Mutating a minibinder against a CheW-like protein

The target is a CheW-like domain-containing protein from a Bacillota bacterium, possibly just one domain of it.

Target sequence: MNGENTPAGFQVVVFTVAGHEFGIRISAVREIISFSQVVALPEMPPWMVGITNVRGTMLPIFDLRKRFEMGDSLVSDRTNQRVLLIELENSMVGYLVDSVAEVLHVSNHSLEALNNIHGMDQSLMNYICKVDDRLIPIVNPKKLMTSQEIQQLEKLRRREQYVS

Starting binder sequence: SALLFELAIIFMILKRKDGSPLTEEDNKKGEELFKKIKDKTITKEEIDEYAKYFKQMGPYGERFERTLQKIKNQ

Co-folded model of the target and the binder:
């Protein structure tokens, strides 16, 4: 019997952007790699930094500092930067973060529902997780990309002939 | 800034002291506050007024106030 009311936790990868902790469900993270050289493309979405080759596949890399309006990762200290490779349905993207701290088990009892606030894009986050005094927003990696950005990536992929 | 981000995270989970959601008026107050801090147009007196207003919110109203006081003193 699957205890439907049993608090079934999940695991998140905790990462940092501009000194703030965020989480992404580990099931969405295919791999964590060091940040290295990227090739910039014309007509990229504003927070895209470029494309990089990962084992023969060209993947778009996006800067979460820019996405969250917390600065620019390319002008920041890059010593501990990592790229989270995120599997979206039938595509893969990379999210550039300042560091990866830990994998954390999150119980459903530690989650808070979010208020509606006009002018703040809370659609990017599923929940806020409470761990002692830490408030860690759990981001939805699929919602970081808009439909327009997905369409723009499709256009860039056809032009650059991404391996699919 | 770190403090402004922390303030926003706390605000997203604030409730009224009876556990009900923030009202439209509460949310307008919050939007005004965040715009003034972001635009650097907020005064120390205004910070004290917003801190008093949100301190009564549960369960994180006191934490919201403390974070605002840190912003006031930076």
């Amino acid at each position: 019997m699957n205890g439907e009311n049993t608090p079934a936790g999940f695991q998140v990868v905790v990462f940092t952007v501009a000194g703030h902790e965020f989480g992404i469900r580990i099931s969405a993270v295919r791999e964590i790699i060091s940040f290295s050289q990227v090739v910039a493309l014309p007509e990229m979405p504003p927070w895209m930094v470029g494309i990089t080759n990962v084992r023969g596949t060209m993947l778009p890399i996006f800067d979460l500092r820019k996405r969250f309006e917390m600065g620019d990762s390319l002008v920041s200290d890059r010593t501990n930067q990592r790229v989270l490779l995120i599997e979206l349905e039938n595509s893969m993207v990379g999210y550039l973060v300042d560091s990866v701290a830990e994998v954390l088990h999150v119980s459903n009892h530690s989650l808070e529902a979010l208020n509606n606030i006009h002018g703040m894009d809370q659609s990017l986050m599923n929940y806020i997780c409470k761990v002692d005094d830490r408030l860690i927003p759990i981001v939805n990696p699929k919602k970081l990309m808009t439909s327009q950005e997905i369409q723009q990536l499709e256009k860039l992929r056809r032009r650059e002939q991404y391996v699919s | 800034s770190a403090l402004l981000f922390e303030l926003a995270i706390i605000f997203m989970i604030l409730k009224r002291k009876d556990g009900s959601p923030l009202t439209e008026e509460d949310n307008k107050k919050g939007e005004e506050l965040f715009k003034k801090i972001k635009d650097k147009t907020i005064t120390k007196e205004e910070i004290d007024e917003y801190a008093k207003y949100f301190k009564q919110m549960g369960p994180y109203g006191e934490r919201f106030e403390r974070t605002l006081q840190k912003i006031k003193n930076q």

All structures and outcomes here are computed predictions, and none has been tested by experiment.

Problem 1. What happens when the starting binder receives S1V and K15E, both in loops?

Solution. Predicted affinity is lower. The model cannot place either binder reliably on the target, so no contacts explain the drop, and neither mutation can be blamed alone. The starting design remains the running best.

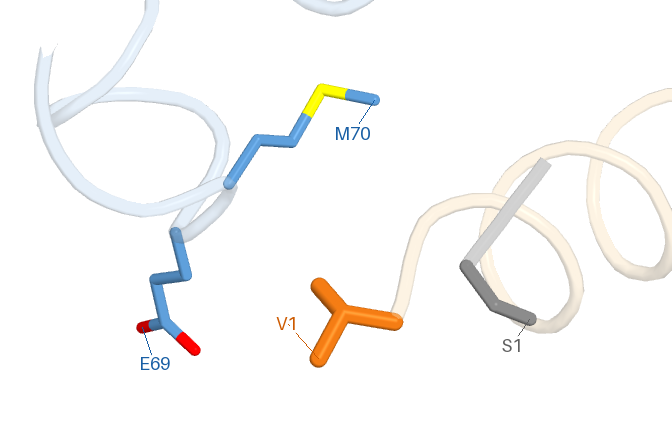
S1V near target E69 and M70, with the old side chain gray, the new one orange and target residues blue. Throughout, dashed lines are the polar contacts of just the one model drawn; some don't hold up in repeat predictions, and the text doesn't count them.

Problem 2. How does the binder loop mutation L14T fare?

Solution. It lowers predicted affinity and is dropped. Threonine is smaller and more polar than leucine, but with no dependable placement before or after, the cause stays open.

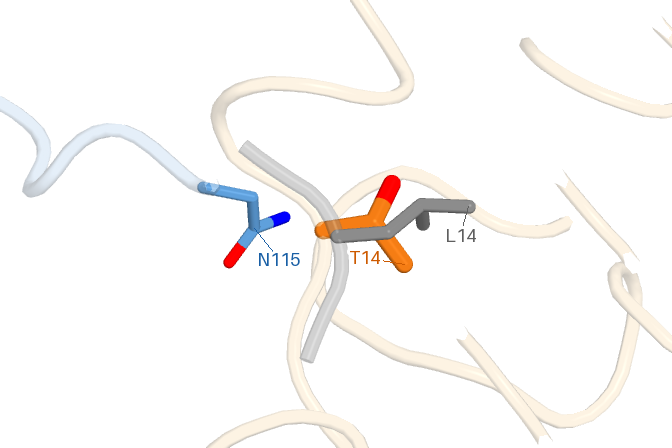
L14T with target N115.

Problem 3. What does R63A, in the binder's fourth helix, do?

Solution. The variant has lower predicted affinity, so arginine stays. A long, positive side chain is cut to a methyl group, but the binding position is still too uncertain to say what is lost.

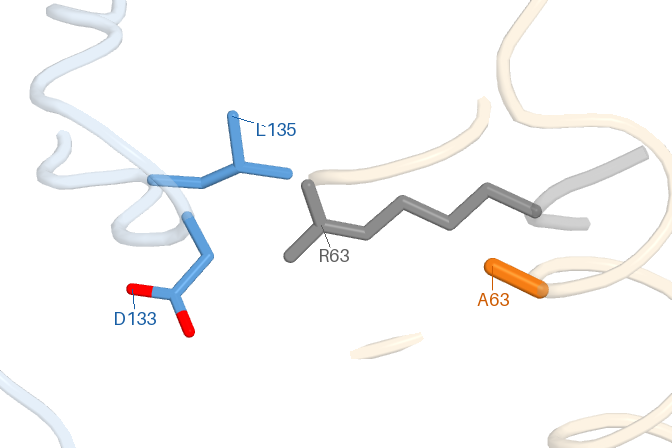
R63A with target D133 and L135.

Problem 4. What follows from N27I in the binder's second helix?

Solution. Predicted affinity is higher, and this variant becomes the running best. The binder now settles into a credible position, with I27 resting against N115 in a target loop. Isoleucine suits a helix better than asparagine does, so it may steady the binder as well as touch the target.

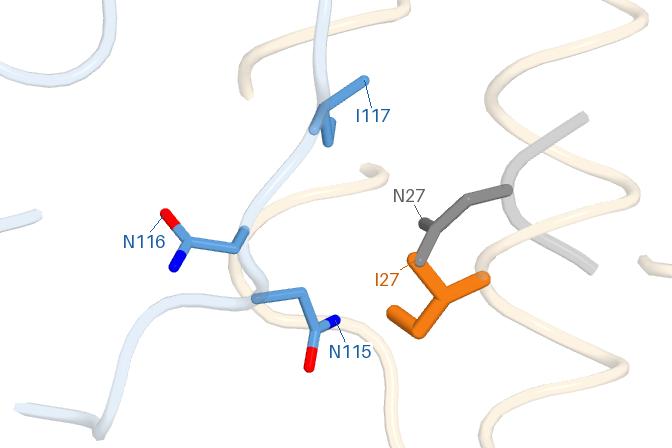
N27I with target N115, N116 and I117.

Problem 5. What if the same binder position takes a charge, through I27E?

Solution. Predicted affinity is about the same, and I27 is kept. Glutamate only grazes target N115 and N116, while binder M12 picks up target I117. A snug hydrophobic contact at 27 therefore seems dispensable. Glutamate is also comfortable in helices, which fits the idea of a structural role.

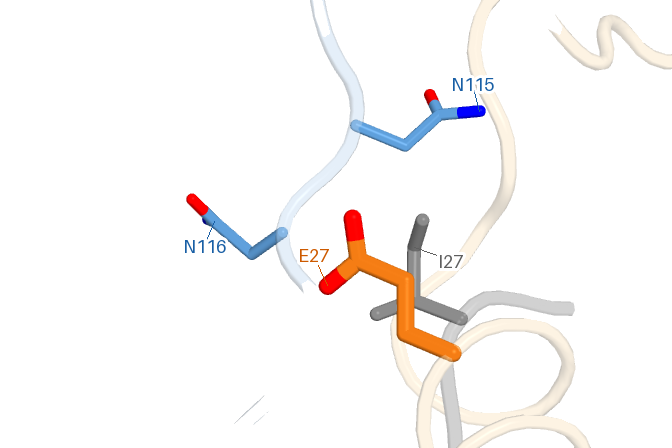
I27E with target N115 and N116.

Problem 6. How does an aromatic ring do there, with I27Y?

Solution. Predicted affinity falls, and the variant is set aside. The contact of I27 with target N115 gives way to an uncertain placement of the whole binder. The ring may be too bulky for a site that accepts isoleucine and glutamate.

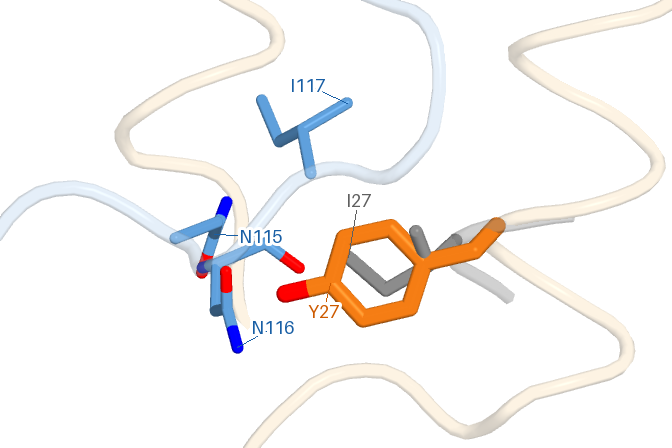
I27Y with target N115, N116 and I117.

Problem 7. What is the effect of A2V, in the binder's opening loop?

Solution. There is little change in predicted affinity, so A2 stays. Alanine brushes target H20 and M70, and valine fills in against both. Extra contact at a probably mobile chain end seems to be worth little.

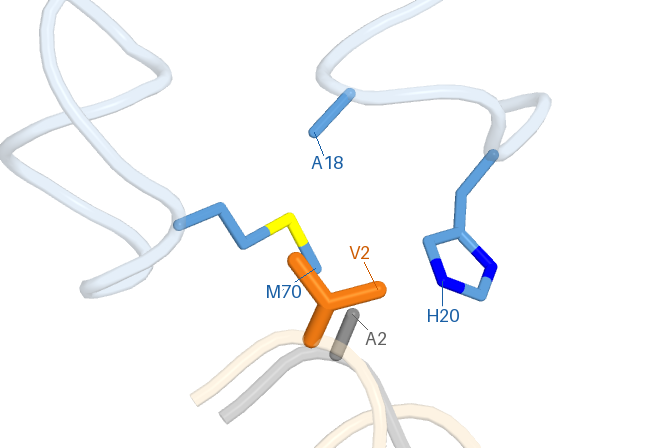
A2V with target A18, H20 and M70.

Problem 8. What does L14I do in the loop after the binder's first helix?

Solution. Predicted affinity holds level, and L14 is retained. Either residue hydrogen-bonds to target N115 through its backbone, which plausibly makes the swap easy. Elsewhere, binder Y60 gains contact and a hydrogen bond with target E112, while binder I27 leaves target N115. Given the earlier threonine result, position 14 may still prefer a hydrophobic side chain.

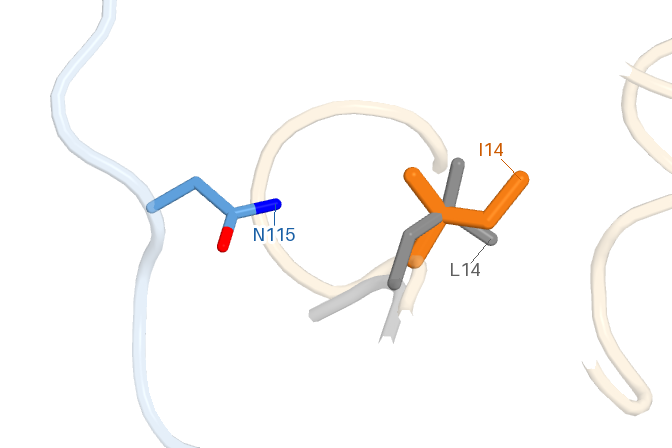
L14I with target N115.

Problem 9. How does the binder respond to I13Q in its first helix?

Solution. Predicted affinity is far lower, and the mutation is discarded. Isoleucine nestles against target E112 and the strand residues I128 and L135, whereas with glutamine the binder has no reliable placement. This largely hydrophobic patch probably offers a polar amide little in return for shedding water.

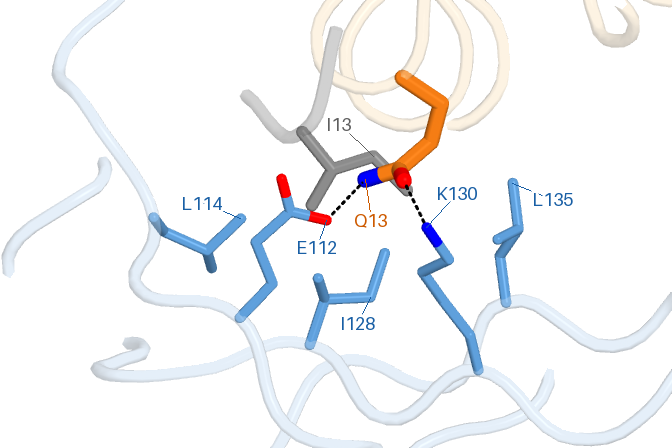
I13Q with target E112, L114, I128, K130 and L135.

Problem 10. What comes of Y60D in the binder's fourth helix?

Solution. The variant has higher predicted affinity and takes over as the running best. Tyrosine lies against target K130 and L135, while aspartate forms a salt bridge with K130. Binder I9 also gains contact with target L135. Pairing with the lysine's positive charge appears more useful than covering it with a ring.

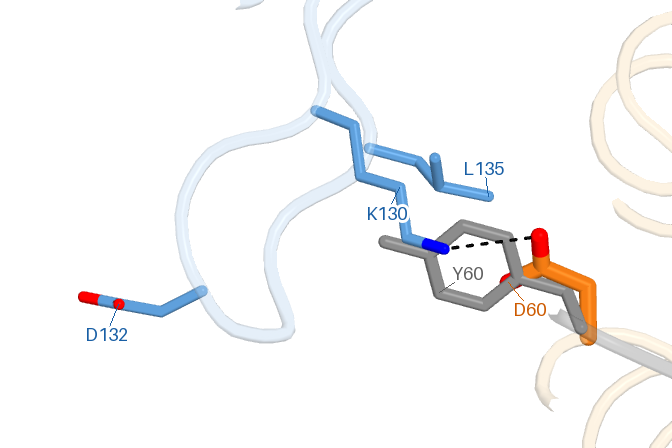
Y60D with target K130, D132 and L135.

Problem 11. What does E6W, in the binder's first helix, do to predicted affinity?

Solution. It stays about the same, so E6 remains. Glutamate contacts target H20, and tryptophan spreads further, over F22, L135 and P137. However, binder I9 loses target I128 and L135, and binder D60 comes close to the like-charged target E112. These costs may cancel the gain.

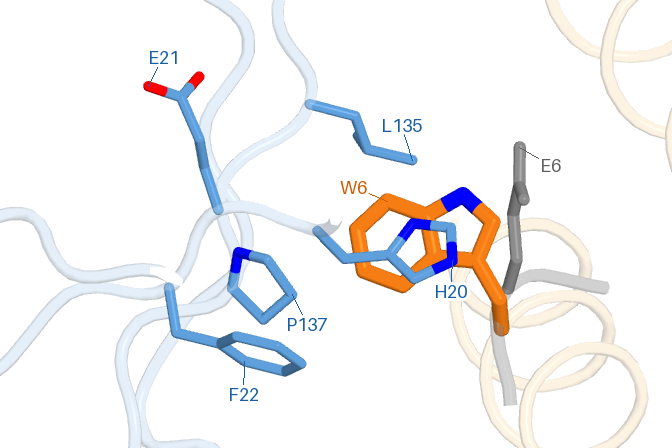
E6W with target H20, E21, F22, L135 and P137.

Problem 12. What happens when A2S in the binder's opening loop is combined with A8K in its first helix?

Solution. Predicted affinity rises, and both mutations enter the running best. Position 2 trades contact with target M70 for a backbone hydrogen bond to target H20. Where A8 hardly reaches target M120, K8 lies against it, probably using the hydrocarbon part of its long side chain. Binder M12 also gains target L114 and M120. The credit cannot be divided between the mutations.

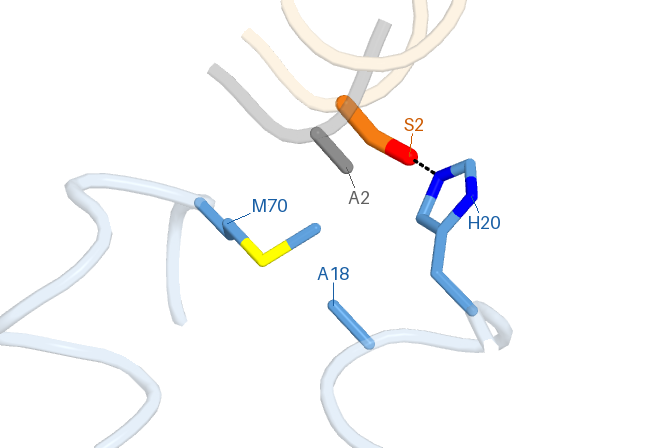
A2S with target A18, H20 and M70.

Problem 13. How does M12F, in the binder's first helix, turn out?

Solution. Predicted affinity is lower, so methionine stays. M12 fits among target L114, I117, M120, Q122 and I128. Phenylalanine exchanges L114 for M125, keeping the other neighbors and the backbone hydrogen bonds to target N115. A flexible chain may follow this pocket better than a rigid ring.

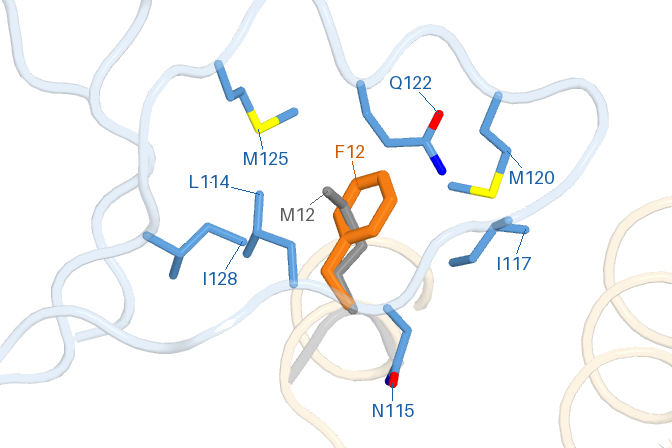
M12F with target L114, N115, I117, M120, Q122, M125 and I128.

Problem 14. What about the neighboring binder mutation F11P?

Solution. Predicted affinity drops, and F11 is kept. Both residues touch target I117 and hydrogen-bond through the backbone to target N115, but the start of the binder shifts. Binder S2 and E6 lose target H20, binder F5 moves from target M125 to H20 and P137, and binder K8 gains target G119. Proline, which lacks a backbone NH, probably distorts the helix.

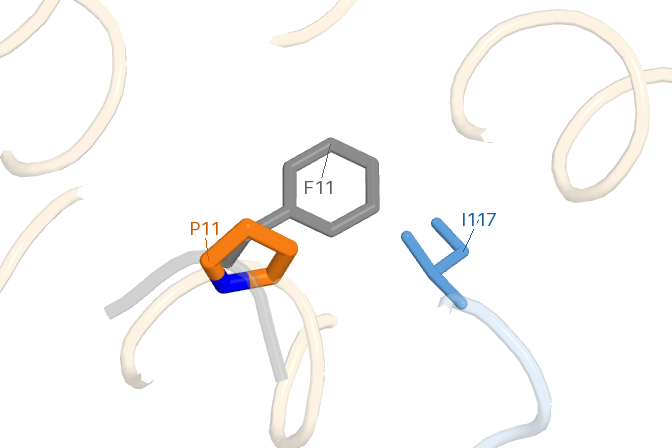
F11P with target I117.

Problem 15. What does E6W do now that the binder carries S2 and K8?

Solution. Predicted affinity is far higher, making this variant the running best. Glutamate again contacts just target H20. Tryptophan covers H20, F22, L135 and P137, and this time also hydrogen-bonds to H20. Binder I9 exchanges target I128 for F22, binder S2 loses its bond to H20, and binder F5 leaves target M70.

Tryptophan's broad ring and polar NH plausibly suit a hydrophobic patch edged by histidine. The earlier attempt differs only at binder positions 2 and 8, so the benefit apparently depends on one or both of those changes.

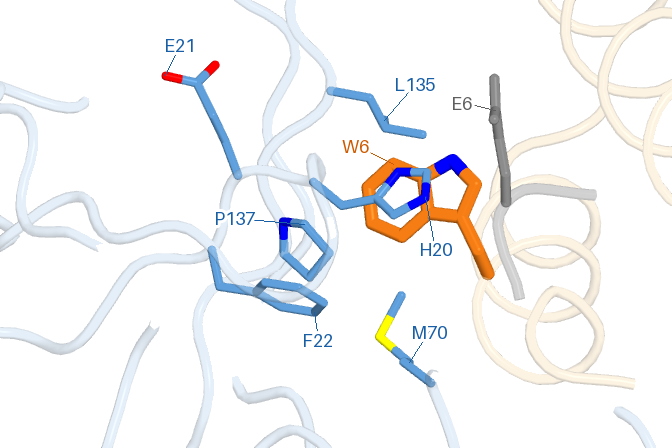
E6W with target H20, E21, F22, M70, L135 and P137.

Problem 16. What is the result of I9G in the binder's first helix?

Solution. Predicted affinity falls steeply, and I9 stays. Isoleucine sits against target F22, M125 and P137, while glycine only skims I128. Binder W6 loses target F22, and binder F5 swaps target M120 for M70. Glycine likely leaves a cavity and loosens the helix too.

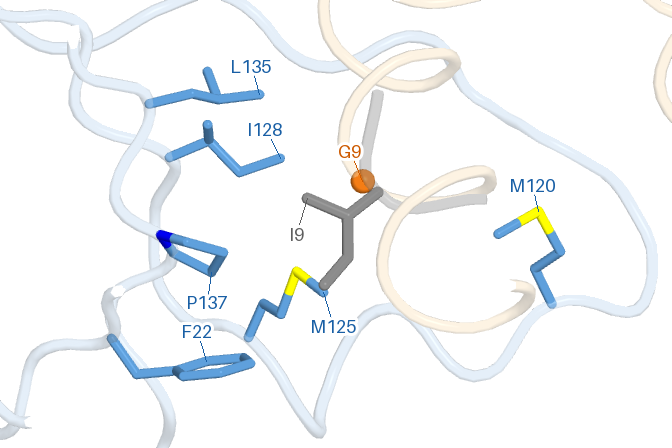
I9G with target F22, M120, M125, I128, L135 and P137.

Problem 17. How do the binder loop mutations S1F and L22Y fare together?

Solution. The variant has far lower predicted affinity and is not kept. S1 lightly touches target E69, whereas F1 lies against target A18, M70 and G71. Binder position 22 meets target N115 as either leucine or tyrosine. These contacts do not explain the loss, and either mutation could be responsible.

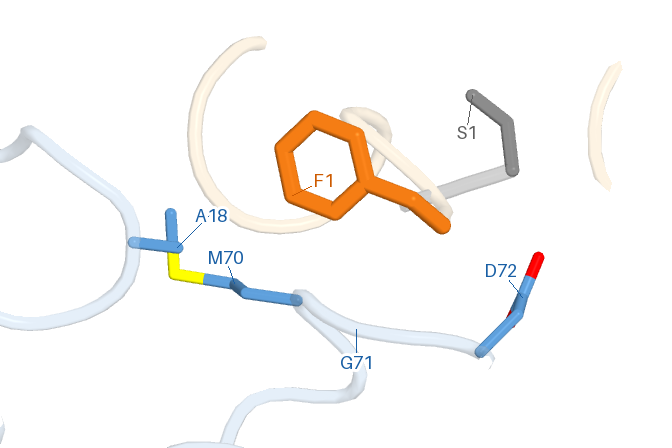
S1F with target A18, M70, G71 and D72, the old binder being laid onto the new pose.

The best design overall is the variant from Problem 15, carrying A2S, E6W, A8K, N27I and Y60D. Its predicted affinity is far higher than that of the starting binder, and its interface is modelled with confidence.

Final binder sequence: SSLLFWLKIIFMILKRKDGSPLTEEDIKKGEELFKKIKDKTITKEEIDEYAKYFKQMGPDGERFERTLQKIKNQ

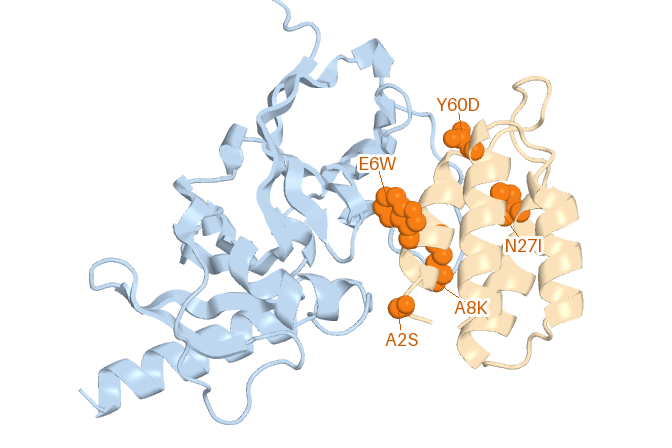
The final complex, with the target pale blue, the binder pale orange and the side chains that differ from the start as orange spheres.

For this target, the predictions favor a first helix that lays hydrophobic side chains across target F22, M120, M125, I128, L135 and P137. Binder I9 and I13 appear essential, with F5 alongside them and flexible methionine preferred to phenylalanine at 12. Tryptophan at 6 extends this surface and bonds to target H20, though it helps only in the design that also has S2 and K8.

Around that core, the modelled binder holds target N115 with the backbone of residues 11, 12 and 14. Charges pair at the edge, binder D60 with target K130 and binder K15 with target E112, while binder R63 bonds to the backbone of target D133. At binder position 27, isoleucine or glutamate does better than asparagine or tyrosine.

The predictions argue against glycine at binder position 9, proline at 11 and a polar amide at 13, and, on weaker structural evidence, against threonine at 14 and alanine at 63. Added bulk at the binder's N-terminus brings more contact in these variants, but no gain in predicted affinity.